Biochemist: The target is a putative bacterial Trp repressor: MKSHNHSKRSNSHLMQAICSLKNEDEATAFFNDLCTPAELEAMADRWEVVPLLRKGLSYRTIHEQTGVSVTTITRVARCLSMGSGGYTLIAERLDQS

The starting design is a 92-residue minibinder: DDEDEEYDELVEFIKRAAGLDDDEFDYILNPFFDLLEENGLSHEDISDIDYDALVAIASIFEANGGGPFTKDELKDAFRDYAKREVKKLKAQ

Predicted complex (target, then binder):
């Protein structure tokens, strides 16, 4: 069983690895090794929903366009409203590019 | 953090108590979200109402020993909750 302090260090080490990625090719290779296909698909689904919610599309329209379950859509919406700000940070960064 | 875990636990509790898969849960929730969005509520307000509705519905399951609702009754319960919340907001 992992201690709370061990989990924080493990999370920090993972974030450091992610921050060292230099381009999309490296990110693809790293995440393909790190994740199962199902894990990567789940993360990609959540990210796909973010810009659609920011545009103000209804949950029904988002579901119709993406096939992503409404439960996932609402969870992403909660994170956009009440989360850590990470989705907004990256979405704004990509909009500027 | 603790609120996100509580949200996920409420969703899983209701799905398990009612014997629902993800598609069936979407079927139940679509009219609920449609009604809220049709009445012009922001996604932030909808997120709050969603959480409160999950708490209320989960409490009914706990009080009745694990599942008083059919799928259609549960859909109606969520939709009726949304109607009451919209009515409260319009009365302000």
């Amino acid at each position: 069983m992992k201690s709370h302090n061990h989990s924080k260090r493990s999370n920090s080490h993972l974030m450091q690895a992610i921050c060292s990625l230099k381009n999309e090719d490296e990110a693809t290779a790293f995440f393909n090794d790190l994740c199962t296909p199902a894990e990567l698909e789940a993360m990609a689904d959540r990210w796909e929903v973010v810009p659609l919610l920011r545009k103000g599309l209804s949950y029904r329209t988002i579901h119709e366009q993406t096939g992503v379950s409404v439960t996932t859509i609402t969870r992403v919406a909660r994170c956009l409203s009440m989360g850590s700000g990470g989705y907004t940070l990256i979405a704004e960064r990509l909009d500027q590019s | 953090d603790d609120e996100d875990e509580e949200y996920d636990e409420l969703v899983e509790f209701i799905k398990r108590a009612a014997g629902l898969d993800d598609d069936e849960f979407d079927y139940i929730l679509n009219p609920f979200f449609d009604l809220l969005e049709e009445n012009g509520l922001s996604h932030e307000d909808i997120s709050d109402i969603d959480y409160d509705a999950l708490v209320a519905i989960a409490s009914i399951f706990e009080a009745n020993g694990g599942g008083p609702f059919t799928k259609d009754e549960l859909k109606d319960a969520f939709r009726d909750y949304a109607k009451r919340e919209v009515k409260k907001l319009k009365a302000q």

How does it sit?

Structural biologist: All the structures and binding verdicts here come from computation, not experiment. The binder's first three helices meet a largely helical surface. On helix 1, Y7 hydrogen-bonds to the target's T74 and lies against R78, D8 forms a salt bridge with R75, and V11 touches T71. On helix 2, D26 and F33 meet the target's V70, D34 pairs with R60, and E37 hydrogen-bonds to the backbone of Y59. From helix 3, H43 and I46 rest against that tyrosine, and E44 against the target's S81.

Biochemist: Taking substitutions as changes to the binder, what does H43N do?

Structural biologist: It comes out behind the starting design in the prediction. H43 lies against the target's G56 and Y59, and the smaller asparagine may be a poor replacement for its flat ring. The variant has no reliable placement on the target, so its contacts are unknown.

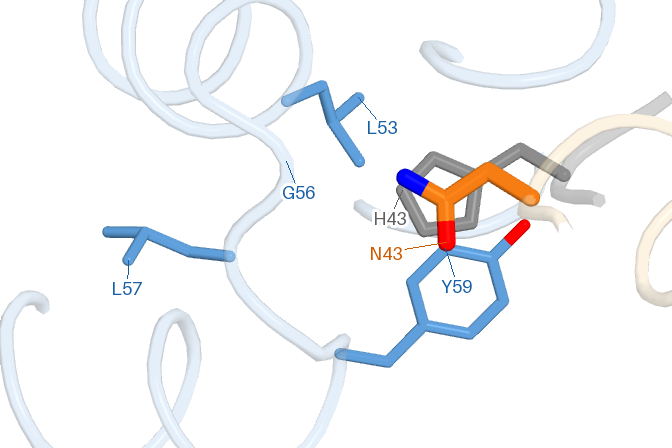
H43N near target L53, G56, L57 and Y59, with the old side chain gray, the new one orange and target residues blue. These views use one predicted model apiece and draw its polar contacts as dashes; the discussion ignores those that don't recur across predictions.

Biochemist: And D8E/F33A/D50L?

Structural biologist: Predicted binding is reduced, again without a dependable pose. Alanine removes the ring that covers the target's Y59, V70 and T74, a plausible cost. But D8E also lengthens the acid paired with R75, and D50L changes a residue grazing T74, so blame cannot be assigned.

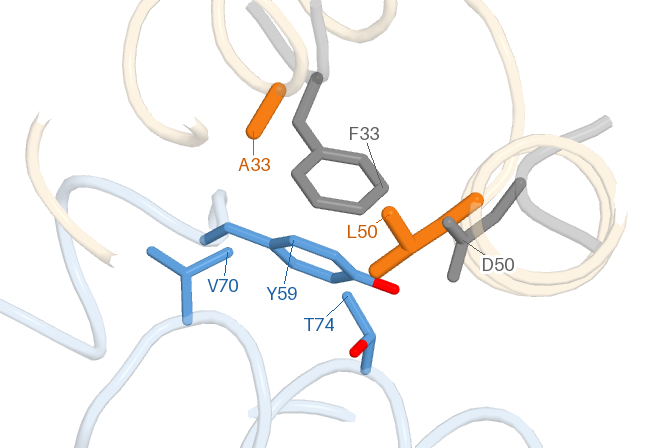
F33A and D50L with target Y59, V70 and T74.

Biochemist: What about D4N/D8Y/E37R?

Structural biologist: This variant falls behind in the prediction, and its position is uncertain. It removes the acids at 4 and 8 near the target's R75 and puts a positive charge beside S58 and Y59. Any of these could be unwelcome on an arginine-rich surface.

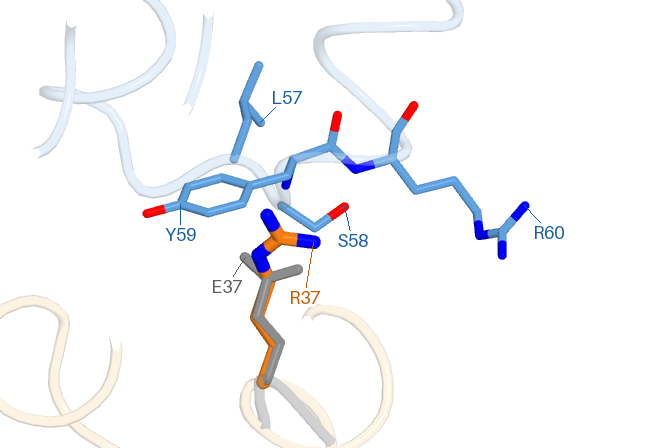
E37R with target L57, S58, Y59 and R60, the variant overlaid on the earlier design's pose.

Biochemist: How does Y7Q/N30D/Y51L fare?

Structural biologist: Predicted binding drops, with no trustworthy complex to inspect. Glutamine gives up the ring of Y7, which reaches the target's T74 and R78. N30 only brushes R60 and V70, and Y51 only brushes R78, but their substitutions could matter too.

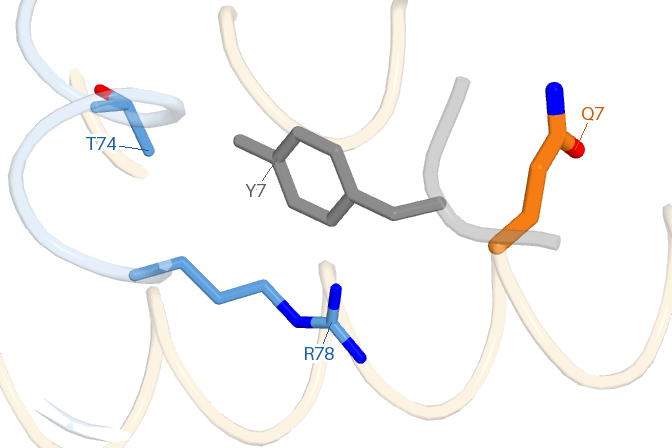
Y7Q with target T74 and R78.

Biochemist: And D4E/F33H/D48Y?

Structural biologist: Predicted binding is about unchanged, so the starting design remains the working design. The longer E4 forms a salt bridge with the target's R75 and touches C79. Y48 rests on M82, which aspartate scarcely reached, and the binder's S47 picks up R78. H33 keeps Y59 and T74 but loses V70. Gains and losses may cancel.

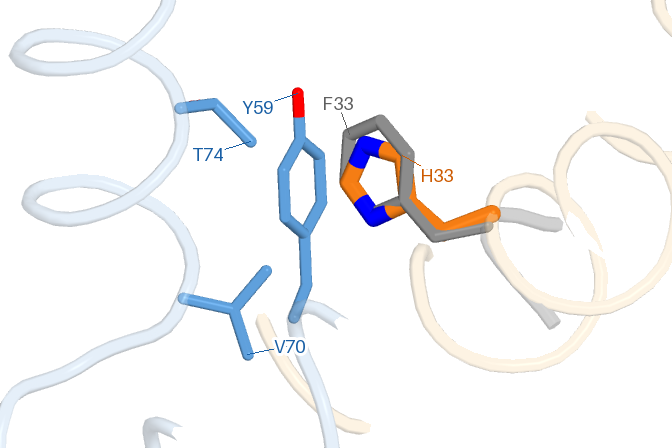
F33H with target Y59, V70 and T74.

Biochemist: What happens with N30T/F33W/E44L?

Structural biologist: It comes out behind in the prediction and cannot be placed with confidence. Tryptophan might crowd the space among the target's Y59, V70 and T74, but its effect is inseparable from those of threonine near R60 and leucine near S81.

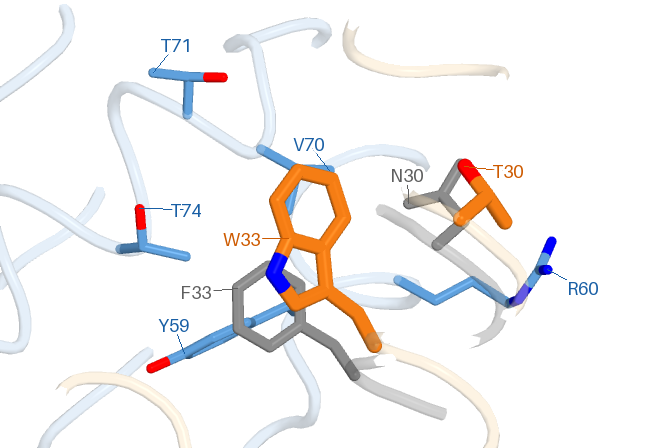
F33W and N30T with target Y59, R60, V70, T71 and T74.

Biochemist: And L29E/E44F/D48E?

Structural biologist: Predicted binding is reduced, and the pose is unresolved. L29E puts a charge where leucine skims the target's V70 and T71, which could be costly. The bulky ring at 44, formerly beside S81, and the longer acid at 48, near M82, are also possible causes.

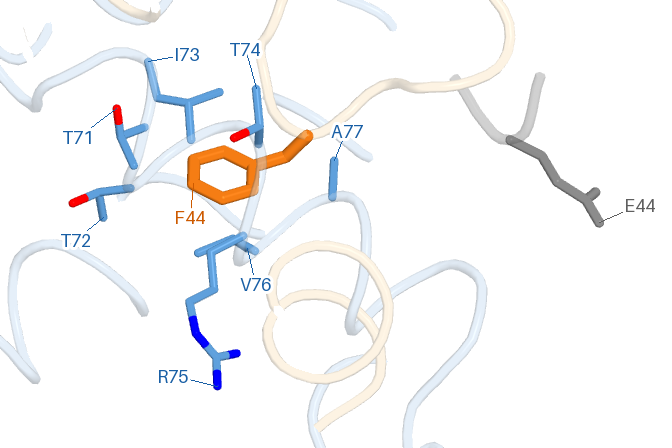
E44F with target residues T71 through A77, the variant overlaid on the earlier design's pose.

Biochemist: What does E37R do by itself?

Structural biologist: The prediction puts it behind, with no reliable pose. Glutamate lies against the target's S58 and Y59 and can accept a hydrogen bond from the backbone there. Arginine's side chain is a donor and might also be repelled by nearby R60.

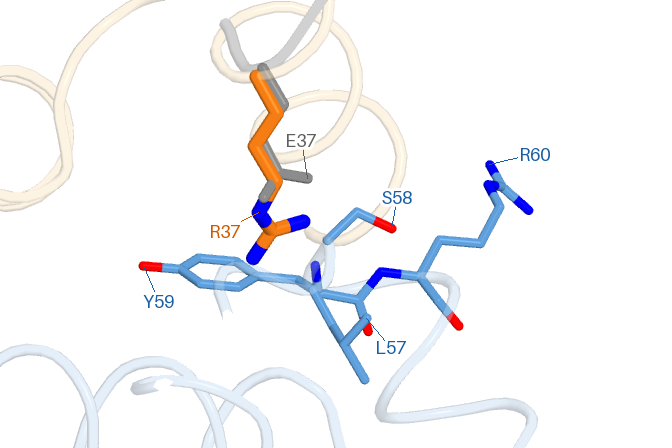
E37R with target L57, S58, Y59 and R60, the variant superimposed on the earlier design's pose.

Biochemist: And N30L?

Structural biologist: Predicted binding is greatly improved, and this becomes the working design. Where asparagine hardly met the target's R60 and V70, leucine nestles against both and against H63. Its nonpolar surface probably suits the valine and the hydrocarbon stretch of the arginine. Elsewhere, the binder's F25 gains T71 and S47 gains R78, while E37 loses its packing against Y59.

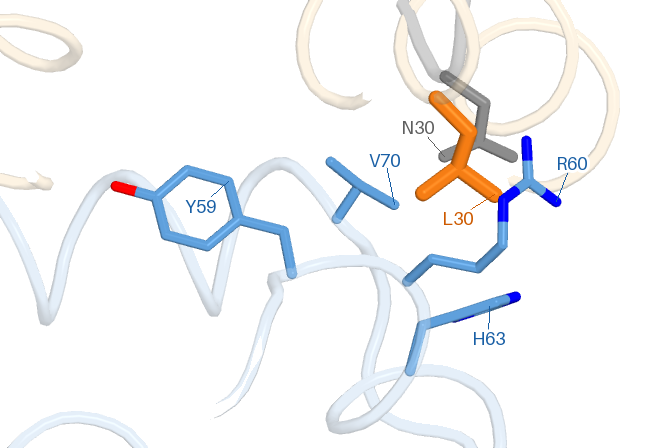
N30L with target Y59, R60, H63 and V70.

Biochemist: On that background, what about D22Q/E44L/D50L?

Structural biologist: It comes out ahead in the prediction, so these substitutions join N30L in the working design. D22 had no lasting contact, whereas Q22 touches the target's S69 and hydrogen-bonds to T71. L44 extends from S81 to R78 and M82, and L50 settles against T74. The binder's Y7 shifts from T74 and R78 to T71, D26 gains H63, and F33 loses T74.

Trading acids for leucines plausibly buries more nonpolar surface, but no substitution earns the credit alone. Both leucines appeared earlier in losing combinations, so a combined result says little about each member.

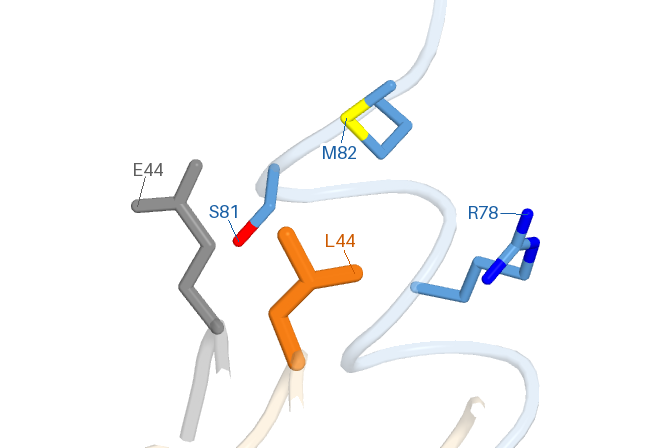
E44L with target R78, S81 and M82.

Biochemist: How does E37L/H43K/I46V compare?

Structural biologist: It falls far behind the working design in the prediction. L37 keeps the target's S58 but cannot hydrogen-bond to the Y59 backbone through its side chain. H43 had been touching L53, G56 and Y59 and hydrogen-bonding to L57 and Y59, while K43 holds no steady contact. V46 still meets Y59. The binder's L44 also loses R78 and M82, though F33 regains T74. Disruption around the target's loop at 56 to 58 seems the likeliest cause.

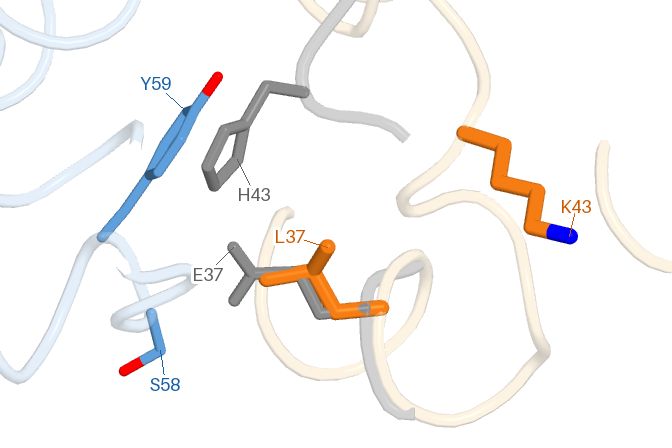
H43K and E37L with target S58 and Y59, the old binder overlaid on the new pose.

Biochemist: And D4H/L29A/D34K?

Structural biologist: Predicted binding is sharply reduced. Lysine at 34 abolishes the salt bridge with the target's R60 and brings a like charge near it. Alanine at 29 hardly reaches V70, which leucine had been packing against. H4 gains R75 and the binder's S47 meets R78, but L44 loses R78. The changes at 29 and 34 are both reasonable suspects.

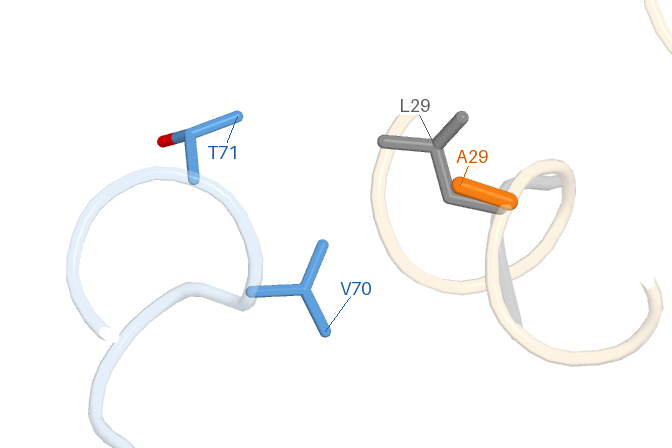
L29A with target V70 and T71.

Biochemist: What does E37R do in the current working design?

Structural biologist: It comes out far behind in the prediction. R37 makes no stable contact, giving up the target's S58 and Y59. The binder's H43 also loses G56 and its hydrogen bonds to L57 and Y59. Since only position 37 changes, I infer that glutamate helps hold this whole edge in place.

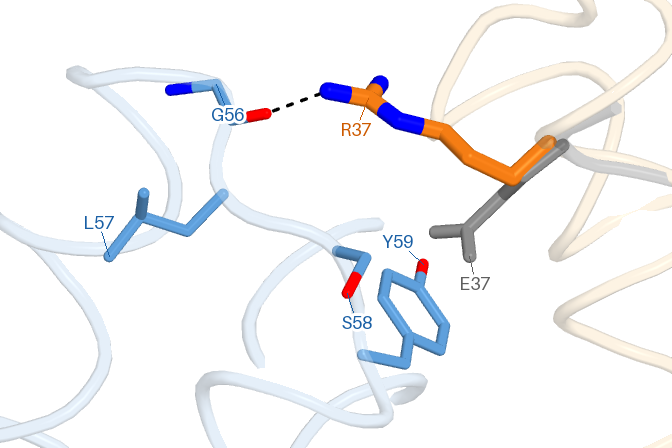
E37R with target G56, L57, S58 and Y59.

Biochemist: And E3D?

Structural biologist: Predicted binding stays about level, and the working design keeps E3. The shorter aspartate loses the salt bridge to the target's R78, which suggests that this pairing near the binder's tip contributes little.

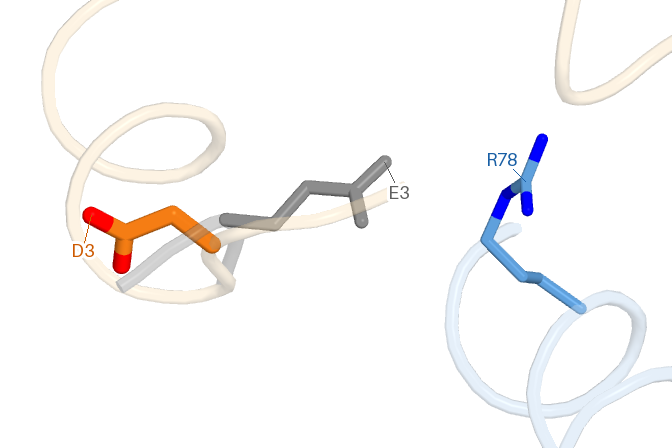
E3D with target R78.

Biochemist: What about Y7N/D26Q/E37S?

Structural biologist: Predicted binding is reduced. N7 loses the target's T71, and S37 loses S58 and Y59. Q26 keeps H63, S69 and the hydrogen bond to the V70 backbone, but no longer packs against that valine. The binder's V11 and Q22 also let go of T71, and Q22 of S69. New contacts from D4 to R75, D34 to R60 and H43 to Y59 apparently do not compensate. The shorter side chains at 7 and 37 may simply lack the reach.

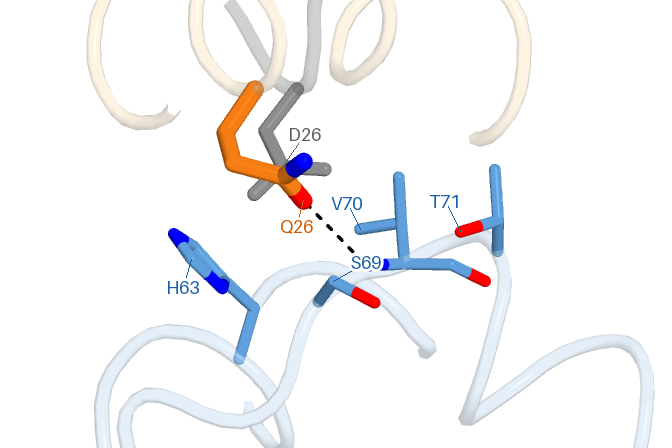
D26Q with target H63, S69, V70 and T71.

Biochemist: And D34F?

Structural biologist: The prediction leaves it far behind. Phenylalanine lies against the target's R60 but cannot form the salt bridge, and the binder's L30 loses both R60 and V70. The acid may hold the arginine where leucine can meet it, or the ring may crowd the site.

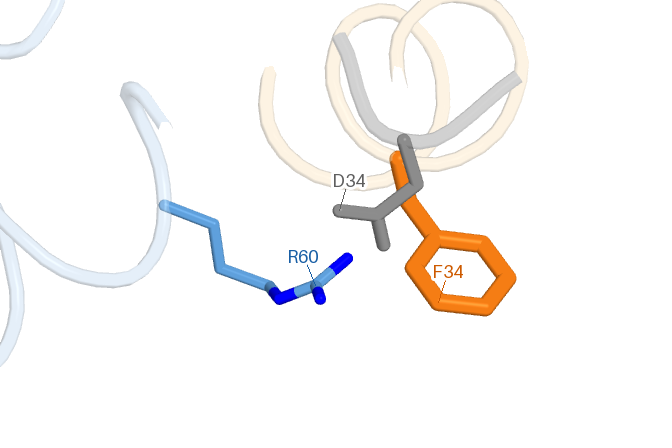
D34F with target R60.

Biochemist: Which design is best overall?

Structural biologist: The one carrying D22Q/N30L/E44L/D50L. It is far ahead of the start in predicted binding, with a confidently modelled interface: DDEDEEYDELVEFIKRAAGLDQDEFDYILLPFFDLLEENGLSHLDISDILYDALVAIASIFEANGGGPFTKDELKDAFRDYAKREVKKLKAQ

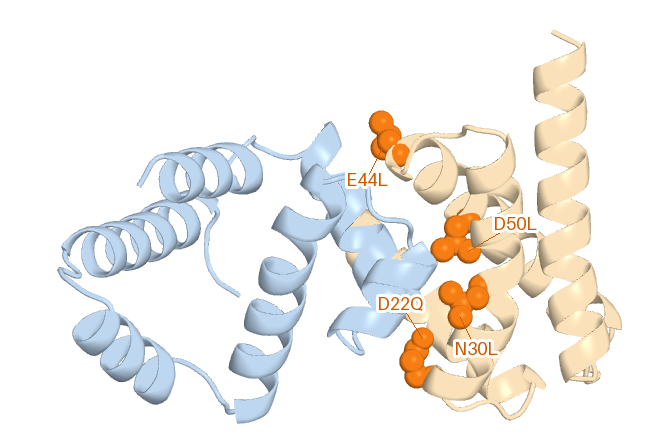
The final complex, target pale blue and binder pale orange, with side chains that differ from the start as orange spheres.

Biochemist: So what does this target want from a binder?

Structural biologist: The predictions favor nonpolar packing around the target's V70, flanked by well-placed acids. Leucine at binder position 30 has the clearest support, with L29 and F33 beside it. Single substitutions also argue for aspartate at 34 to pair with R60, glutamate at 37 for the Y59 backbone, and histidine at 43 against the neighbouring loop. Glutamine at 22 and leucines at 44 and 50 are favored as a set, reaching the target's T71, M82 and T74 respectively. The binder's Y7, D8 and D26 also hold steady contacts, though none is varied alone.

The predictions disfavor arginine at 37, phenylalanine at 34 and asparagine at 43. Combined variants also caution against lysine at 34 or 43 and against shrinking 7, 29 or 33. An added contact is no guarantee of better predicted binding, particularly when it displaces the acid beside R60.